Nanobody design against a YopX domain protein

The target is a YopX protein domain-containing protein from Bacillaceae.

Target sequence: MIRKGTYAKYNGKEYRFVDLDDGTVNLVSHNSEENGFIHYDNDIYIKHVNVDTLEETYIINPYAKYKGEIFGVSNAEDGKVLLATSDAELGESFQFNLVDKYFYSKKVDLIEVEIIEDILPYSID

Starting nanobody, numbered sequentially like the target: QVQLVESGGGLVQAGGSLRLSCAASGRTFLLYDFGWFRQAPGKERDIVAAIDSNAFFTYYADSVKGRFTISRDNAKNTVYLQMNSLKPEDTAVYYCNATRSLYDDKIELTSWGQGTQVTVSS

Folding the sequences together gives this model.
Amino acid sequence: MIRKGTYAKYNGKEYRFVDLDDGTVNLVSHNSEENGFIHYDNDIYIKHVNVDTLEETYIINPYAKYKGEIFGVSNAEDGKVLLATSDAELGESFQFNLVDKYFYSKKVDLIEVEIIEDILPYSID
Amino acid sequence: QVQLVESGGGLVQAGGSLRLSCAASGRTFLLYDFGWFRQAPGKERDIVAAIDSNAFFTYYADSVKGRFTISRDNAKNTVYLQMNSLKPEDTAVYYCNATRSLYDDKIELTSWGQGTQVTVSS
């Protein structure tokens, strides 16, 4: 699973979260049996908490190295990841699919890439 | 949602330069992808340039490549469009756009500024 977006430590465990910009956040989980989490949609569960309960907050920006080049990366189905670029020459030379007039993507197996995470502090107060 | 305010438009001679600014509200600025779009009278709104949330990917329309530069200053919560070698065909209202996907793409947040007029005279 590719980690992307805002993450926090809450009660010693890492969660994705959505900053509501009002002193609160929604922690995000896919585990239906976690204490205090309620169903949101599909397999997504949320827990509404105050920012003061968060121990650490940070942003994870993931990238993939694929055949010597760097691409954006996100999750796809069945053990695959979705590579993305806005560089038309690169997208065409690596046989990516044009999604719209400026965005190229390609699904590849996770084993074909090296995942690189750029982790930045995120200020929530 | 983030609120956006554009500034820096005006009247300029062909060959001149302008820098547009898009000031964004709130602490979630770092989480948004930004774009500049423009719309001339009687035309559709078209993308000019875009920059992703971590400034890793940039995009430029062919008509502005080499002349325009998009950038972001995270300390000032501001996105810029540096426009050089301006041509009369660059005349348009320029709009700042911010987008962000949440909850595994179940929600997409989109915000537009009010626009700023750029007029390039020959």
């Amino acid at each position: 699973m590719i980690r992307k977006g805002t993450y926090a430590k809450y009660n010693g465990k890492e969660y994705r979260f959505v900053d509501l910009d009002d002193g609160t956040v929604n922690l995000v989980s896919h585990n239906s049996e976690e204490n205090g989490f309620i169903h949101y949609d599909n397999d997504i569960y949320i827990k509404h908490v105050n920012v003061d309960t968060l121990e650490e907050t940070y942003i994870i920006n993931p990238y993939a190295k694929y055949k010597g080049e760097i691409f954006g990366v996100s999750n796809a189905e069945d053990g695959k990841v979705l590579l993305a670029t806005s560089d038309a020459e690169l997208g065409e030379s690596f046989q990516f699919n044009l999604v719209d007039k400026y965005f190229y993507s390609k699904k590849v197996d996770l084993i074909e890439v090296e995942i690189i995470e750029d982790i930045l502090p995120y200020s929530i107060d | 949602q983030v609120q956006l305010v554009e500034s820096g438009g005006g009247l300029v001679q062909a060959g001149g330069s302008l820098r547009l600014s898009c000031a964004a509200s709130g602490r979630t600025f770092l989480l948004y992808d930004f774009g500049w779009f423009r719309q001339a009278p009687g035309k559709e709104r078209d993308i000019v340039a875009a920059i992703d949330s971590n400034a890793f990917f940039t995009y430029y329309a062919d008509s502005v490549k080499g002349r325009f530069t998009i950038s972001r200053d995270n300390a000032k919560n501001t996105v810029y469009l540096q426009m050089n070698s301006l041509k009369p065909e660059d005349t348009a209202v320029y709009y700042c756009n911010a987008t962000r996907s949440l909850y595994d793409d179940k929600i997409e947040l989109t915000s537009w500024g009010q626009g700023t007029q750029v007029t390039v005279s020959s």

All structures and binding changes here come from a computational model assessing predicted interfaces, not from measurement.

Step 1 applies L30R+S53D+S101K+D105E to the starting binder. Predicted binding improves, and this becomes the reference. In CDR1, L30 rests on target I59; the longer arginine keeps that contact and reaches target Y122, plausibly through the nonpolar stretch of its side chain. The other swapped positions have no steady contact before or after, though their contribution cannot be excluded.

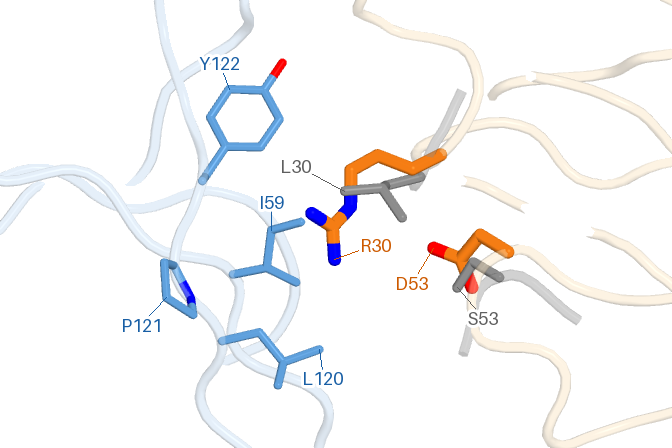
L30R and S53D with target I59 and Y122, with old side chains in gray, new ones in orange and target residues in blue. Throughout, dashed lines are the polar contacts of just the one model drawn; the text goes by what most predictions agree on, which may be fewer bonds.

Step 2 tries R27I+L31F, and the model finds the binder much less likely to bind. In the reference, binder R27 forms salt bridges with target D19 and D21, while binder L31 lies against target T6 and Y122. Isoleucine cannot pair with acids, and phenylalanine may be too bulky. The variant has no reliable pose in which to check either idea.

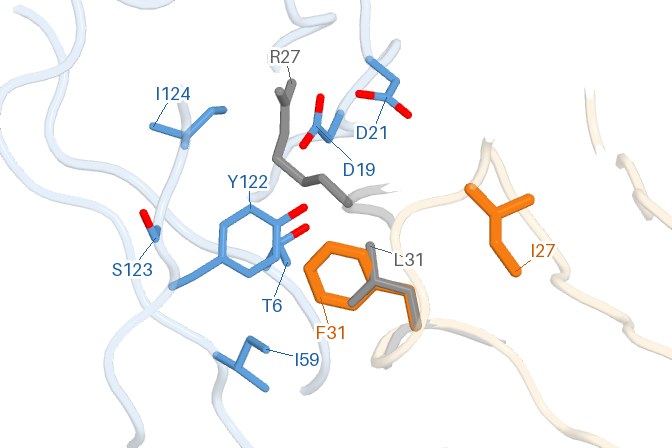
R27I and L31F on the reference pose, near target T6, D19, D21 and Y122.

With R30L+N54D+F56G, step 3 sharply reduces predicted binding. No convincing complex emerges. Leucine 30 was workable in the starting binder, so suspicion falls on CDR2. There N54 hydrogen bonds to target Y63, and F56 covers target Y63, I70 and F71. Glycine removes that ring, and aspartate puts a charge beside a largely nonpolar patch.

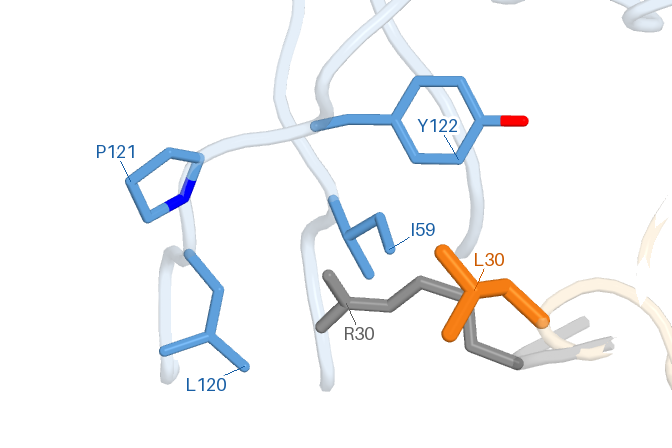
R30L on the reference pose, near target I59 and Y122.

Step 4 combines R30F+L31A+F56L+L102H, leaving a binder far less likely to bind, by the model. Its placement is uncertain. The swaps alter the CDR1 residues lying on target T6, I59 and Y122, shrink binder F56, and set a polar histidine in CDR3 where leucine met target V18. Several weakened nonpolar contacts may add up.

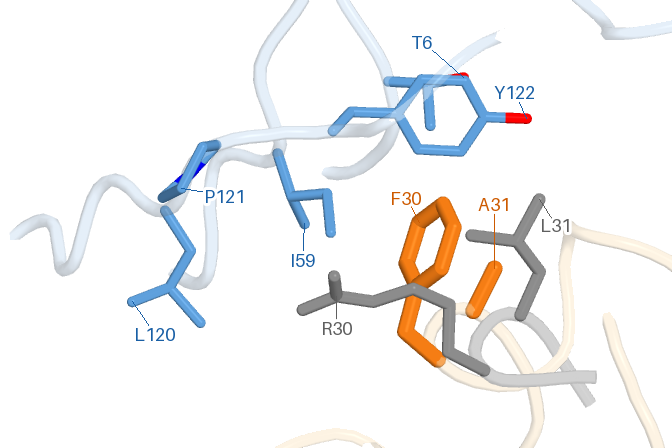
R30F and L31A with target T6, I59 and Y122.

In step 5, G26K+R30F+T58Q+D104L, predicted binding falls steeply. Binder D104 had a salt bridge to target R16, which leucine cannot make. The swaps also add bulk where binder G26 grazed target D21, and change the residues meeting target Y122 and S86. Without a dependable pose, the cause stays open.

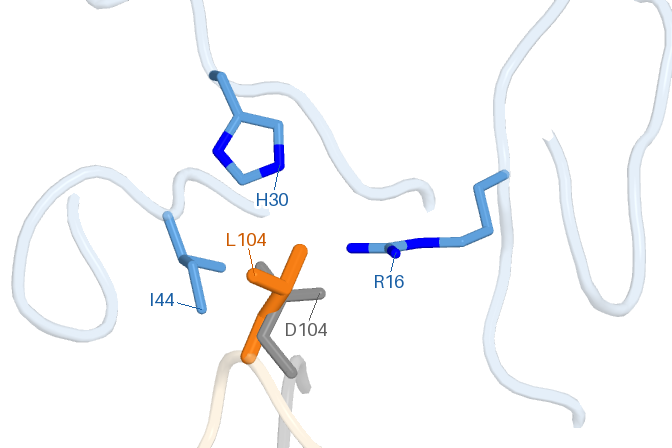
D104L on the reference pose, near target R16, H30 and I44.

Step 6 makes Y103R+D104V in CDR3, and predicted binding is greatly reduced. Binder Y103 nestles among target V18, V28, Y40, I44 and I46 and hydrogen bonds to target N26; arginine holds no steady contact there. Valine still touches target I44, and binder E105 takes over the salt bridge to target R16. The vacated nonpolar pocket is therefore the likelier cause.

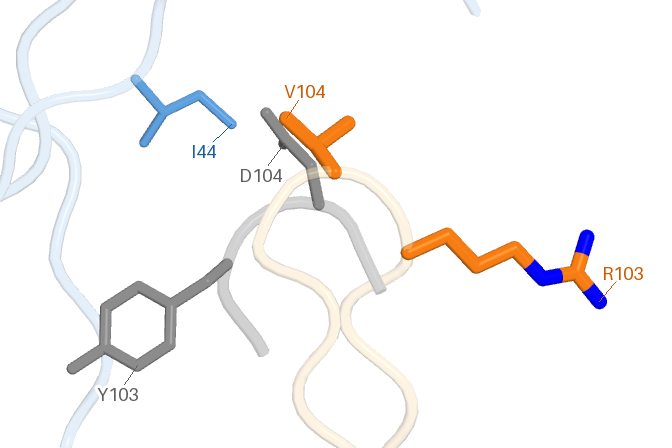
Y103R and D104V near target I44, with the old binder laid onto the new pose.

Step 7 tests R27E+T28P+F56M. By the model, binding is much less likely, and no pose is trustworthy. Glutamate reverses the binder's charge beside target D19 and D21, proline constrains the loop next to those same acids, and methionine replaces the flat ring on target Y63. Any of these could contribute.

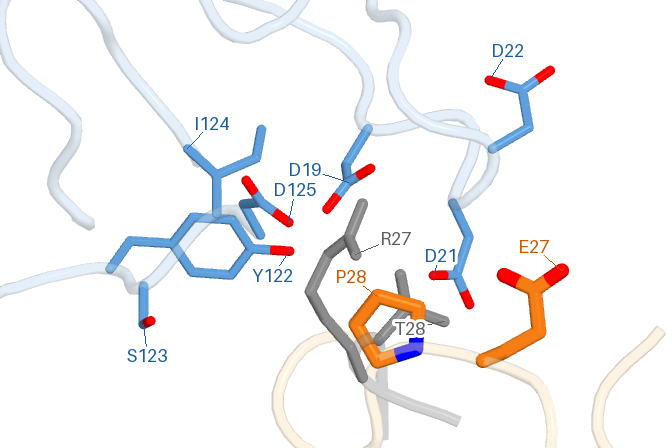
R27E and T28P on the reference pose, near target D19 and D21.

Step 8 pairs R27E+L31Y and brings a large drop in predicted binding. The model cannot place the binder with confidence. As in step 2, the salt bridges from binder position 27 are given up while an aromatic ring replaces the leucine by target T6, so the two effects remain entangled.

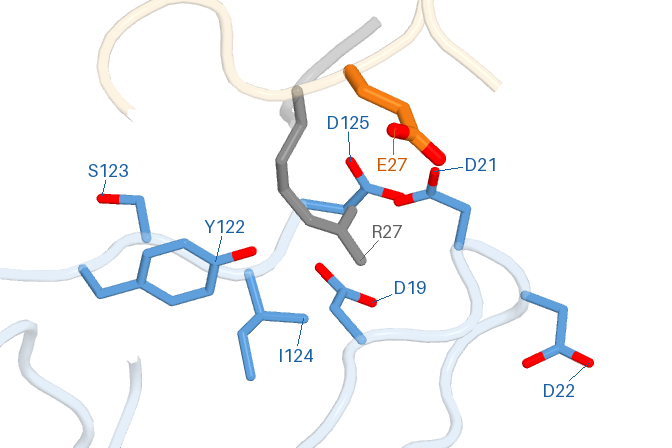
R27E with target D19, D21 and Y122.

For step 9, F57E+Y59L+Y103N, predicted binding is heavily reduced. The binder loses three rings: F57 on target G72, A84 and T85, Y59 on target Y102, and Y103 in the pocket around target V28. The smaller replacements probably cover too little surface, although there is no settled pose to inspect.

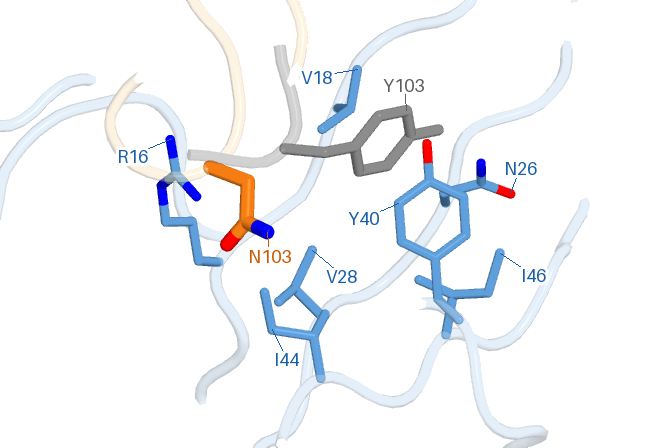
Y103N with target V18, N26, V28, Y40 and I46.

Step 10 introduces F57W+Y59T, and the binder is less likely to bind, by the model. Tryptophan leaves target G72, A84 and T85 for target F103, suggesting that it fits the old site poorly. Threonine still touches target Y102, presumably over less area. Binder T28 also loses contact with target D19 and D21, and a new salt bridge from binder D53 to target K4 apparently fails to compensate.

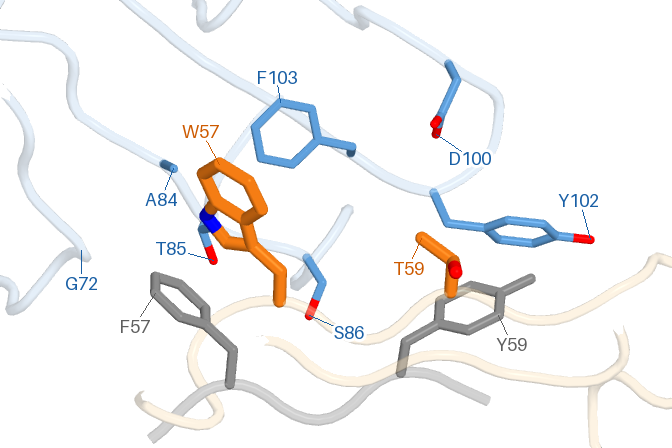
F57W and Y59T with target G72, A84, T85, Y102 and F103.

Step 11, T58I+L102V, improves predicted binding and becomes the reference. Binder position 58 bonds to target S86 through its backbone, so isoleucine keeps that bond, and valine preserves the contact with target V18. The gains lie elsewhere: binder E105 pairs with target R16, R30 bonds to the backbone of target P121, and Y103 rests against target N26. The loops may be seated better.

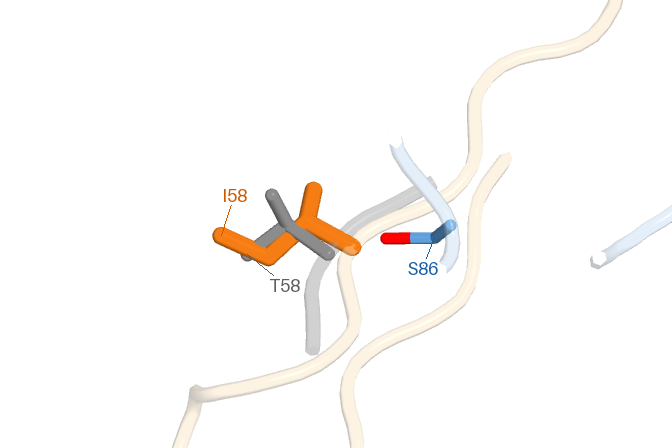
T58I with target S86.

Step 12 brings R27E+T28G+F57I. The model rates this binder more likely to bind, and it is the new reference. CDR1 rearranges: E27 meets target Y122 and S123 instead of the acids, while R30 trades its earlier contacts for a salt bridge to target D118 and a backbone bond to target N61. Binder I57 lies on target A84, Y102 and F103. Glycine's flexibility may let the loop accommodate glutamate, so steps 7 and 8 do not rule out R27E itself.

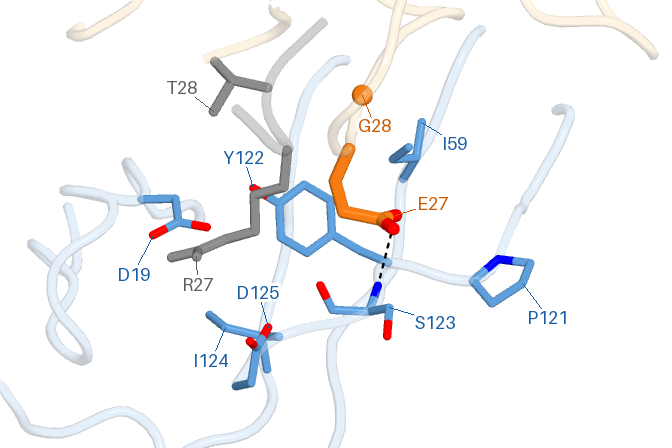
R27E and T28G with target D19, I59, Y122 and S123.

After L31V+F56I+Y59L+Y103D in step 13, predicted binding is far lower. No credible pose remains. The binder's rings on target Y63, on target Y102 and in the V28 pocket all go, and its side chain by target K4 and G5 shortens. Burying aspartate in a nonpolar pocket is likely to be especially costly.

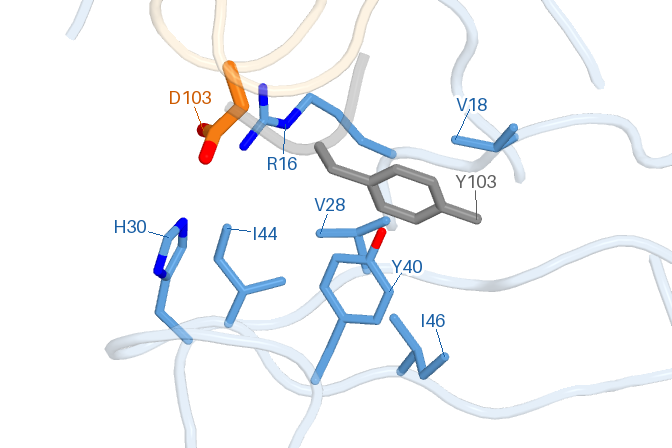
Y103D on the reference pose, near target V18, V28, Y40 and I46.

Step 14 makes R100G+K106L, and predicted binding improves, giving a new reference. Binder position 100 gives up its hydrogen bond to target T6, and position 106 moves from target I44 to N75 and A76. The pose shifts: binder E27 now lies on target V18 and L20, and G28 forms a backbone-to-backbone bond with target D19. Shedding two long, charged side chains may permit this fit.

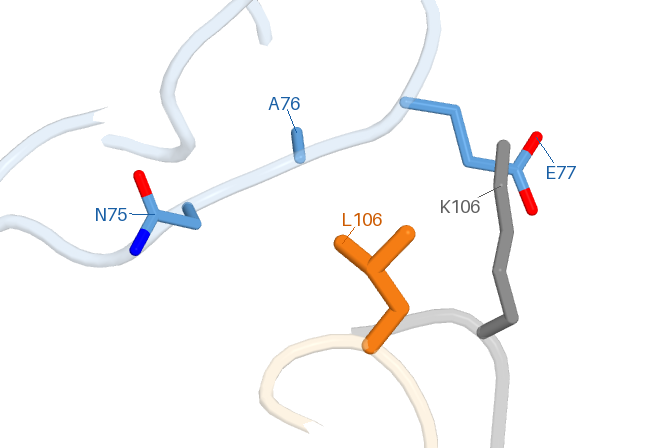
K106L with target N75, A76 and E77, with the old binder laid onto the new pose.

Step 15 tries D53T+I57N, with predicted binding essentially unchanged, so the reference stays. Either residue at binder position 53 only brushes target K4. Asparagine 57 keeps contact with target T85, S86 and F103 and bonds to the backbone of target A84 and S86, while binder Y59 leaves target Y102. Gains and losses may cancel.

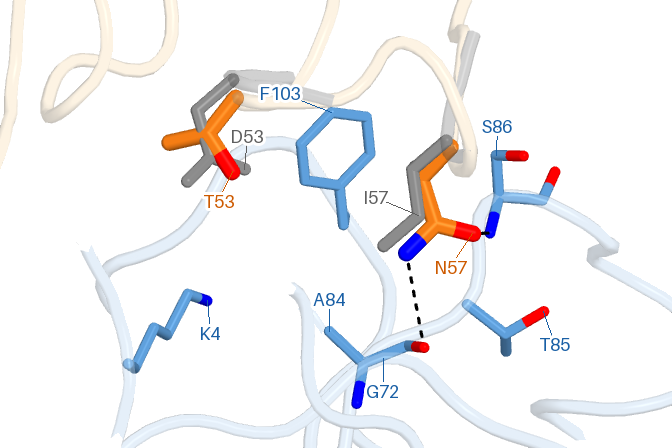
D53T and I57N with target K4, A84, T85, S86 and F103.

The best design is that of step 14, carrying the swaps from steps 1, 11, 12 and 14. By the model, it is far more likely to bind than the start, and its interface is confidently predicted.

Final sequence: QVQLVESGGGLVQAGGSLRLSCAASGEGFRLYDFGWFRQAPGKERDIVAAIDDNAFIIYYADSVKGRFTISRDNAKNTVYLQMNSLKPEDTAVYYCNATGKVYDELIELTSWGQGTQVTVSS

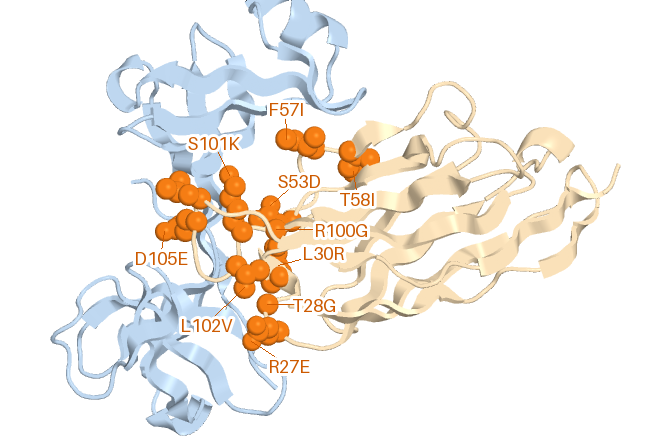
The final complex, with the target pale blue, the binder pale orange and side chains that differ from the start as orange spheres.

The predictions favor two aromatic anchors on the binder: Y103 in the pocket of target V18, V28, Y40 and I46, bonding to N26, and F56 on target Y63, supported by binder N54. Every variant replacing either ring fares much worse, though always with other swaps present. Around them, the favored binder has a small nonpolar residue at 102 for target V18, an acid at 105 for target R16, leucine at 106 by target A76, and tyrosine at 59 facing target Y102. Binder position 58 contributes through its backbone, while 57 accepts medium-sized isoleucine or asparagine.

In CDR1, the predictions favor R30 along target I59 and Y122, leucine at 31, and E27 together with G28, whose backbone meets target D19. They argue against charged or small residues at the aromatic anchors, rings at binder position 31, and tryptophan or glutamate at 57. Because every step combines swaps, these preferences are inferences about combinations.